# Mutating a minibinder against a TIGR03792 family protein

The target was a TIGR03792 family protein from Synechococcales.

Target sequence: MSWLPALLLSLLLWAAPAWAVRPLDPAAGVVEVLQMPVSAGQRQCWRQAEEAHWEPWLEQQDGYRGRELLWDPERQQAVVLVGWQSQQQWDAIPASSIGSTEEAFNAQLRDCLGVNAEAPLPLQRTGALKPLQP

Starting binder sequence: MEEKLKEFLRKHSDLSEAAIEQFIENLAEYEDPAEAIEERGIIDFAGLTIEEAHEAFKLLRQFVEEQQ

Computed backbone of the complex, before any changes:
């Protein structure tokens, strides 16, 4: 009897709320940049999938120091800036953890956009930037 | 790390063997891995998953680090 209430509570915690994106910390030691094509009509689906999948996953990673979700209307391109305390912490993240989260993110994108592409909004550019004034 | 980086480039790009060798040679001249990556345009690996991009950057940083 005592185990069923705990199990149900665990299932309720699984229904994660929409995550507010934690603002980029100006003290971050390195800033990851990701750029992908996102049209004006795709922005809501993209932002929702970012908040539902990448944000809660990032909050669990050692060294995560917030991020910015930006959209370039002229180029129809999303720009994501991710703060990390150190490059070593970013490098230490298991690839399978990234891959699993990316799969869930893409599944929501496919459903929201009504498409079957494996990666509907594919990464175009990515990089690691050094803050000039730590 | 050079051979691991070459294998990654063969698998995930359409660069010829000569282009891969030139890319590696040019990359080895940089002192700062972040500058080397930014200036060489390696982040233009269109079609990579985020998982693959993470591995690509890790390999690039380790290679440049080994040259120093």

Every structure and effect on binding described here was predicted computationally, not measured.

## Phe57 to Glu and Arg61 to Gly

The first candidate changed two residues in binder helix 4, whose contacts were unknown because the starting design could not be placed reliably on the target. Predicted binding was reduced, and the starting design remained the current lead. Placement stayed uncertain, leaving no structural explanation.

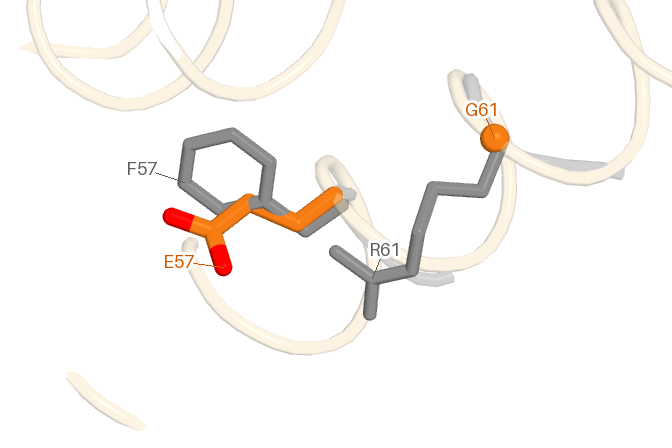
Phe57 to Glu and Arg61 to Gly, with old side chains gray and new ones orange; target residues, blue in close-ups, are too distant to appear. Throughout, dashed lines are the polar contacts of just the one model drawn; the text counts only contacts that most of the models share.

## Glu51 to Lys and Lys58 to Val

These residues of binder helix 4 likewise had no known partners. The candidate outperformed the starting design in silico and became the current lead.

Binder Lys51 lay against target Ala95, Ile98 and Gly99 and made a backbone hydrogen bond to Glu102, while binder Val58 met target Asp91. Removing a negative charge near Glu102 may have helped, although neither mutation was tested alone.

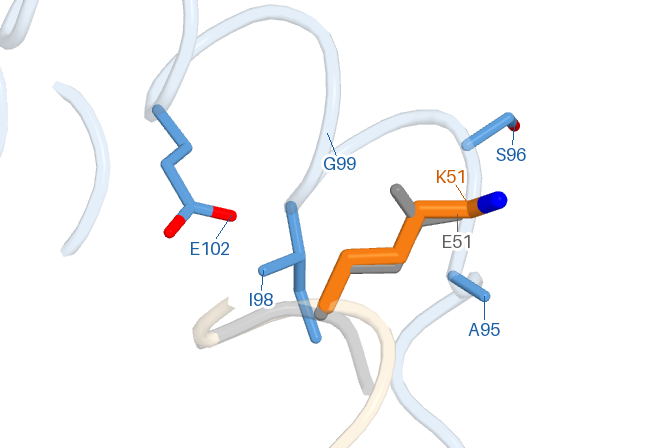
Glu51 to Lys, with target Ala95, Ile98, Gly99 and Glu102.

## Phe45 to His and His54 to Ile

The binder's loop residue Phe45 grazed target Gln124. In binder helix 4, His54 rested against target Trp90 and Ile98 and hydrogen-bonded to the Trp90 backbone. This candidate was predicted to bind far worse and had no reliable placement. Losing the compact, hydrogen-bonding ring at position 54 was a plausible cause, though the loop mutation may have contributed.

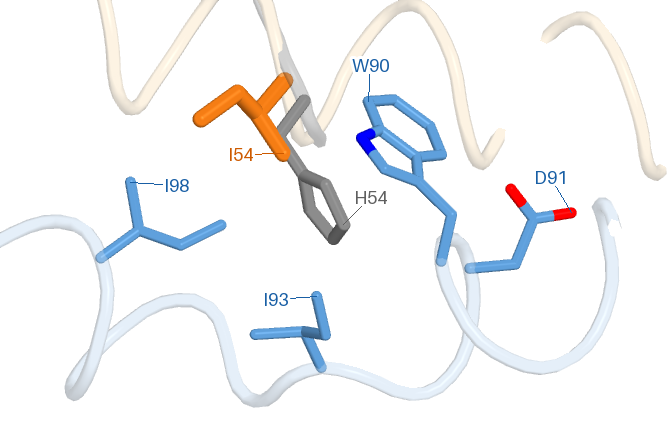
His54 to Ile, with target Trp90, Asp91, Ile93 and Ile98.

## Thr49 to Ser and Ile50 to Arg

Binder loop residue Thr49 brushed target Glu102 and Leu123. In binder helix 4, Ile50 contacted target Leu34, Trp54 and Glu102. Predicted binding was essentially unchanged, and neither mutation was kept.

Arginine preserved isoleucine's contacts, reached target Phe105 and formed a salt bridge with target Glu50. Its hydrocarbon stem probably stood in for isoleucine, while the cost of taking charges out of water may have offset the bridge.

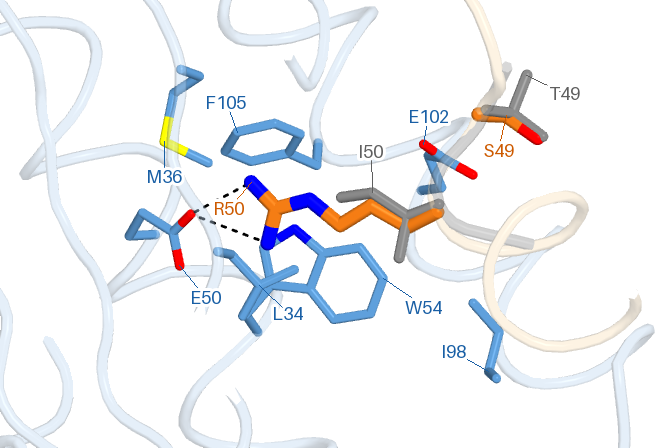
Thr49 to Ser and Ile50 to Arg, with target Leu34, Glu50, Trp54 and Phe105.

## Ile50 to Met and Arg61 to Asn

Along binder helix 4, Ile50 sat against target Leu34, Trp54 and Glu102, while Arg61 touched target Gln87 and formed a salt bridge with Asp91. The calculation disfavored the pair.

Methionine kept the same partners, but asparagine offered Asp91 only a hydrogen bond. Elsewhere, new hydrogen bonds appeared, while binder Lys51 lost contact with target Ile98 and Gly99. The missing salt bridge and packing may have outweighed the gains.

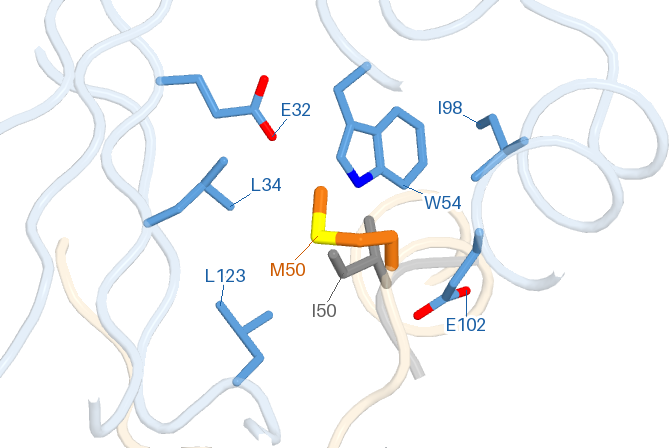
Ile50 to Met, with target Leu34, Trp54 and Glu102.

## Ile50 to Leu and His54 to Leu

Leucine replaced both binder Ile50, beside target Leu34 and Trp54, and binder His54, which bonded to the target's Trp90 backbone. By the model, this candidate was much less likely to bind. No dependable complex emerged, perhaps because leucine could supply neither histidine's flat shape nor its polar contact.

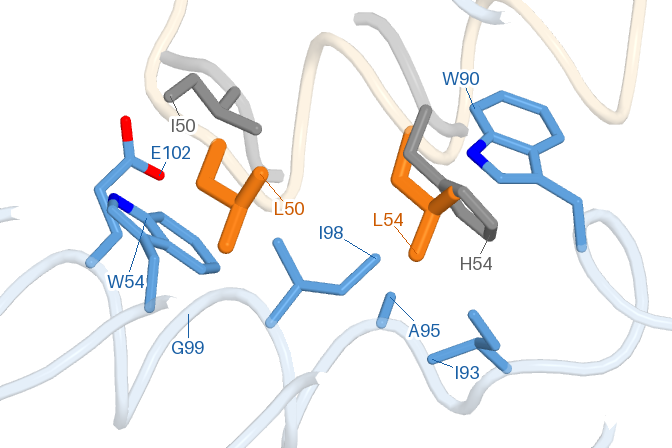
Ile50 to Leu and His54 to Leu, with target Trp54, Trp90 and Ile98.

## Asp32 to Met and Ala46 to Leu

Both positions lay in binder loops: Asp32 formed a salt bridge with target Lys130, and Ala46 lightly touched target Leu123 and Gln124. Predicted binding was sharply reduced, and the binder's position became uncertain. Crowding by the larger leucine or loss of the charge pair could have been responsible.

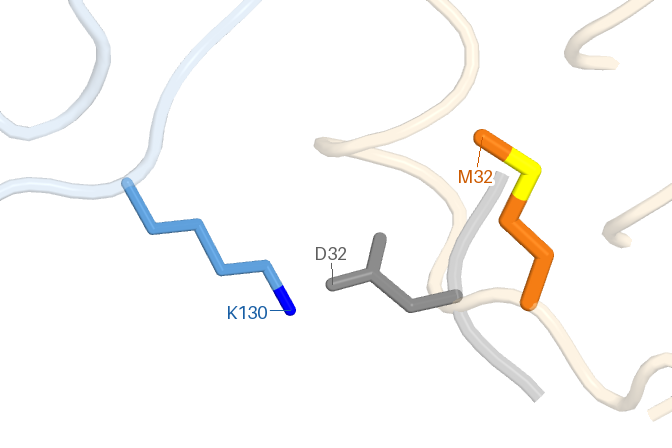
Asp32 to Met, with target Lys130.

## Phe57 to Trp and Arg61 to Thr

In binder helix 4, Phe57 leaned on target Trp90, Thr126 and Gly127, and Arg61 paired with target Asp91. The candidate underperformed in silico and could not be positioned reliably. Threonine cannot form the salt bridge, and tryptophan may have fitted poorly.

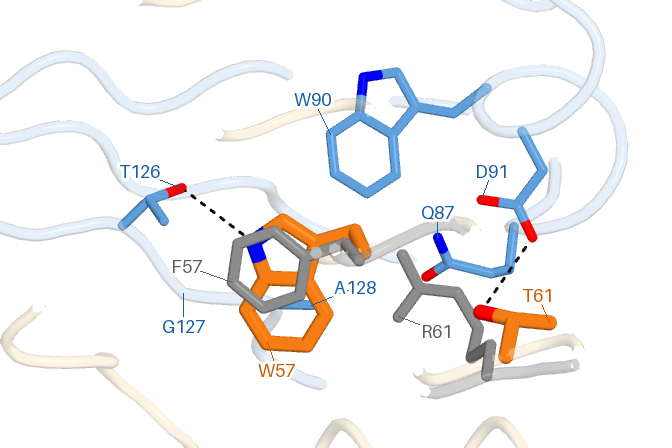
Phe57 to Trp and Arg61 to Thr, with target Trp90, Asp91 and Thr126.

## Glu39 to Arg and Arg61 to Tyr

Glu39, in binder helix 3, had no consistent target partner, whereas binder Arg61 met target Gln87 and Asp91. This candidate was predicted to bind worse. No trustworthy contacts were available, but removing the positive charge beside Asp91 was again a plausible cause.

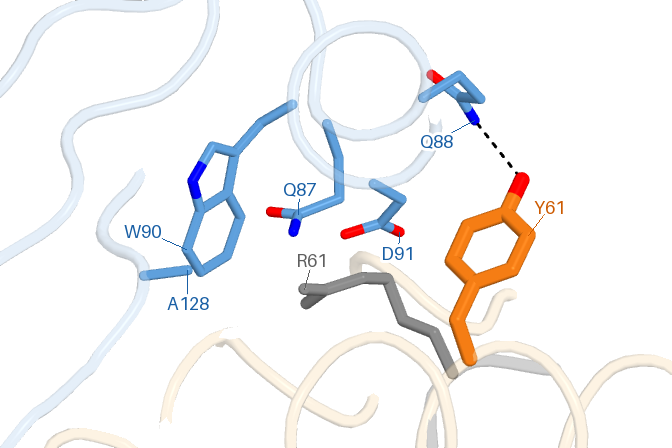
Arg61 to Tyr, with target Gln87, Trp90 and Asp91.

## Ile50 to Val and His54 to Arg

These mutations shortened binder Ile50, facing target Leu34 and Trp54, and lengthened binder His54, facing target Trp90 and Ile98. The calculation strongly disfavored them and gave no dependable arrangement. Arginine can donate hydrogen bonds, so histidine's compact shape may have been what was missed, though valine's share was unknown.

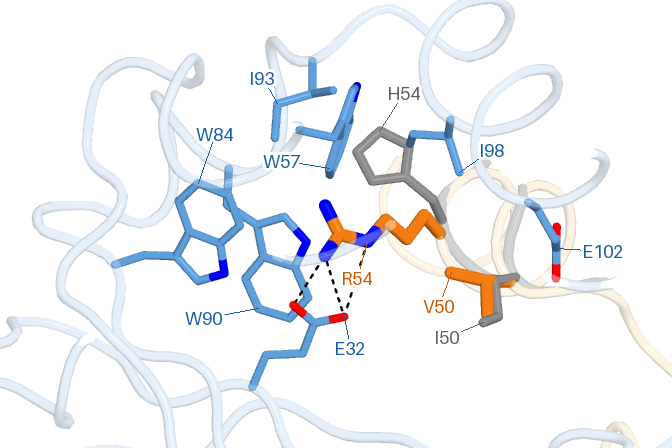
Ile50 to Val and His54 to Arg, with target Trp90, Ile98 and Glu102.

## Ala34 to Phe

Ala34, in binder helix 3, only just reached target Ala128. Phenylalanine left predicted binding about the same, so the current lead stayed. The ring contacted target Val30, Ala128 and Lys130, suggesting that covering this patch added little.

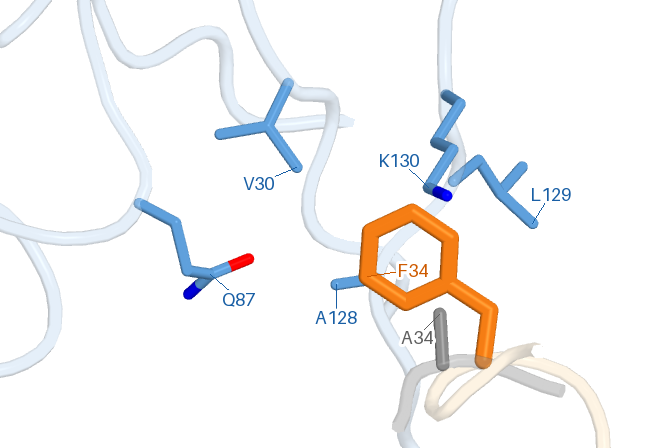
Ala34 to Phe, with target Val30, Ala128 and Lys130.

## Ile43 to Gln

Binder loop residue Ile43 made no lasting contact with the target. With glutamine there, predicted binding was greatly improved, and this candidate became the current lead.

Binder Gln43 and Phe45 now formed backbone-to-backbone hydrogen bonds with target Thr126 and Gln124, respectively. Binder Asp44 gained a salt bridge with target Arg125, although binder Phe57 lost its packing. Since Gln43 bonded through its backbone, its polar side chain probably acted indirectly, letting the loop settle along the target strand.

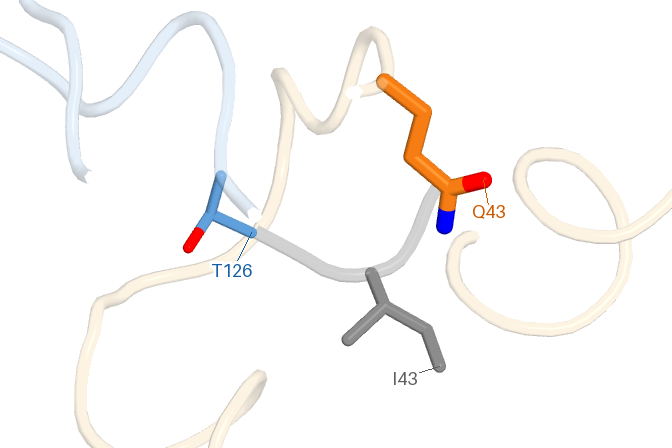
Ile43 to Gln, with target Thr126.

## Ile42 to Trp and His54 to Met

Binder loop residue Ile42 nestled against target Val33, Arg125 and Leu129, while binder His54 now hydrogen-bonded to the target's Ile93 backbone. The candidate underperformed badly in silico, with no credible placement. Tryptophan may have crowded the strand, and methionine lacked histidine's polar ring.

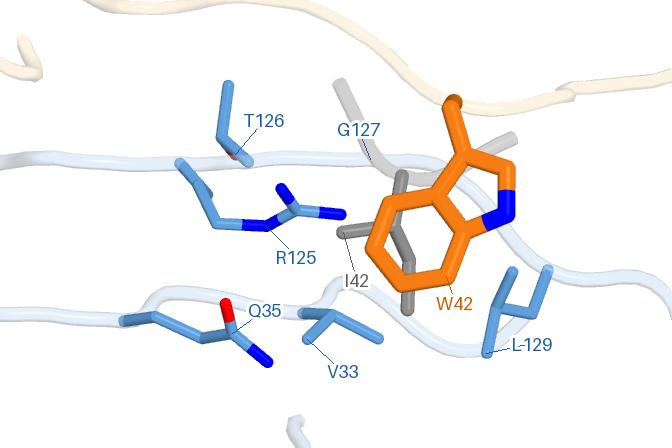
Ile42 to Trp, with target Val33, Arg125 and Leu129.

## Arg40 to Met and Glu55 to Asp

Binder loop residue Arg40 lay against target Gly127 and Ala128, and Glu55, in binder helix 4, touched target Ala95. The model rated this candidate far less likely to bind. Neither replacement held a target contact, the binder shifted, and its His54 lost the bond to target Ile93. The shorter side chains may have lacked the necessary reach.

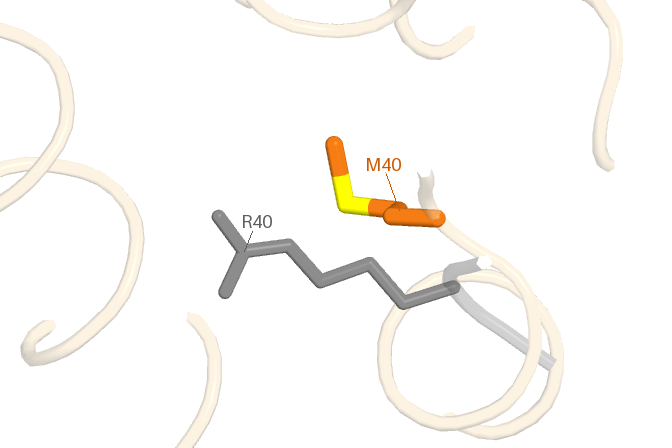
Arg40 to Met, with no target residue near enough to draw.

## Asp44 to Pro

Proline replaced the binder loop aspartate that paired with target Arg125. Predicted binding was reduced. The salt bridge vanished and the binder moved: its Ile42 left target Val33 and Leu129, and its Gln43 lost the bond to target Thr126. Both the missing charge and proline's restricted backbone could have unsettled the loop.

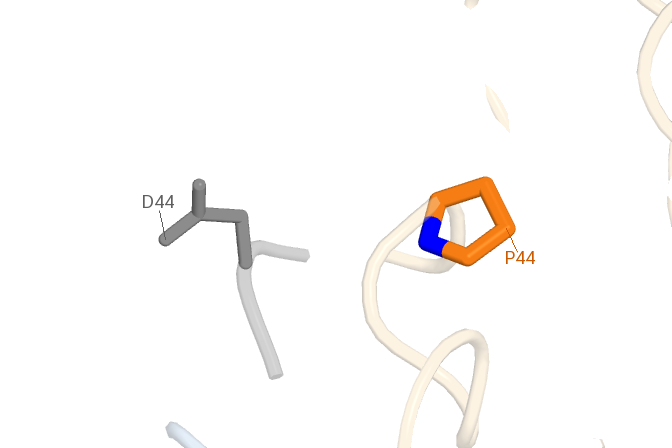
Asp44 to Pro, with no target residue near enough to draw.

## Lys51 to Ile and Ala53 to Trp

In binder helix 4, Lys51 covered target Ala95, Ile98 and Gly99, and Ala53 skimmed target Leu123. The pair was heavily disfavored by the calculation, leaving the complex uncertain. Branched isoleucine may have fitted less well than flexible lysine, or tryptophan may have lacked room.

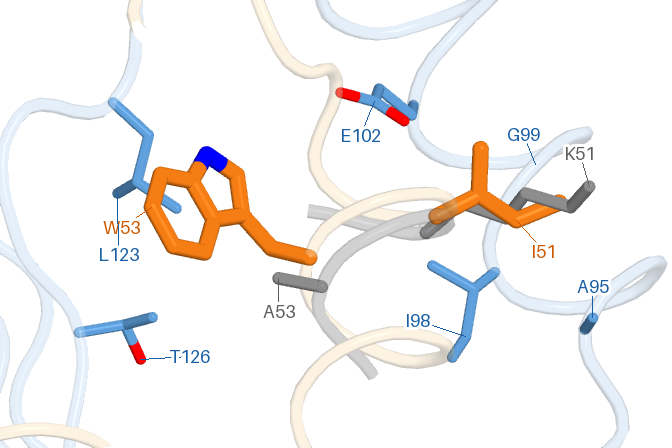
Lys51 to Ile and Ala53 to Trp, with target Ala95, Ile98 and Leu123.

## Asp32 to Ser and Leu48 to Tyr

In the binder's loops, Asp32 no longer had a regular target partner, and Leu48 grazed target Leu123. This candidate was predicted to bind better and became the current lead.

Neither replacement added contacts. Elsewhere, binder Arg40 gained a salt bridge with target Asp91, binder His54 reached target Ala95, and binder Arg61 left target Gln87. The benefit was probably indirect and could not be assigned to either mutation.

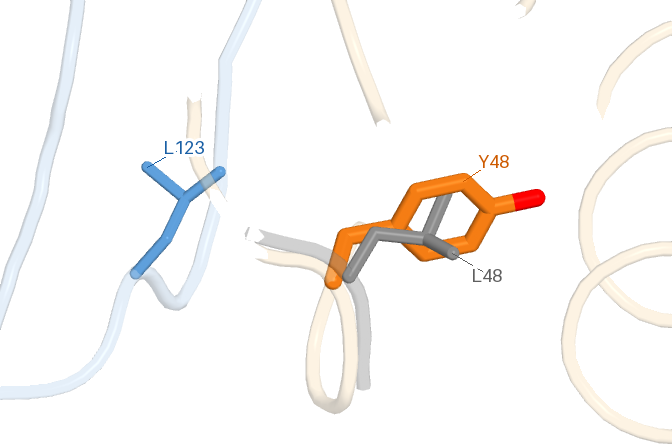
Leu48 to Tyr, with target Leu123.

## The resulting design

The best design carried Asp32 to Ser, Ile43 to Gln, Leu48 to Tyr, Glu51 to Lys and Lys58 to Val. It was predicted to bind far better than the start, with a confidently modelled interface.

Final binder sequence: MEEKLKEFLRKHSDLSEAAIEQFIENLAEYESPAEAIEERGIQDFAGYTIKEAHEAFVLLRQFVEEQQ

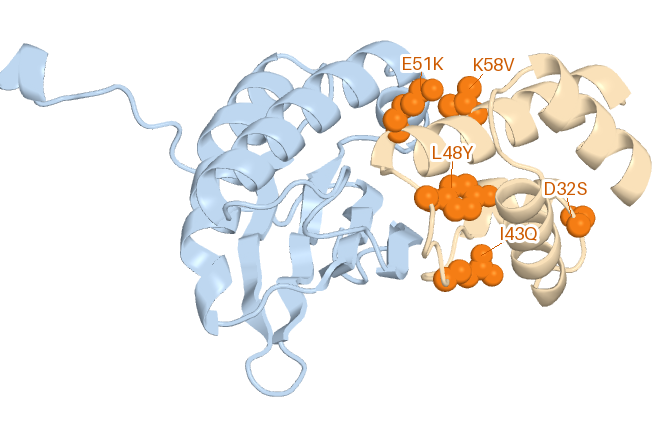
The final complex, with the target pale blue, the binder pale orange and mutated side chains as orange spheres.

## What this target wants from a binder

The predictions favored a binder loop whose backbone, at positions 42, 43, 45 and 46, hydrogen-bonded along the target strand from Gln124 through Thr126. That arrangement went with a medium-sized hydrophobic residue at 42, glutamine at 43, an acid at 44 and a small residue at 46.

In binder helix 4, they favored a hydrocarbon surface at 50 against target Leu34 and Trp54, lysine at 51 near target Glu102, and histidine at 54 for both packing and hydrogen bonding. Arginines at binder positions 40 and 61 complemented target Asp91.

The calculations argued against proline at 44 and, on evidence from paired mutations only, against replacing binder His54 or Arg61 or adding bulk at 42, 46 or 53.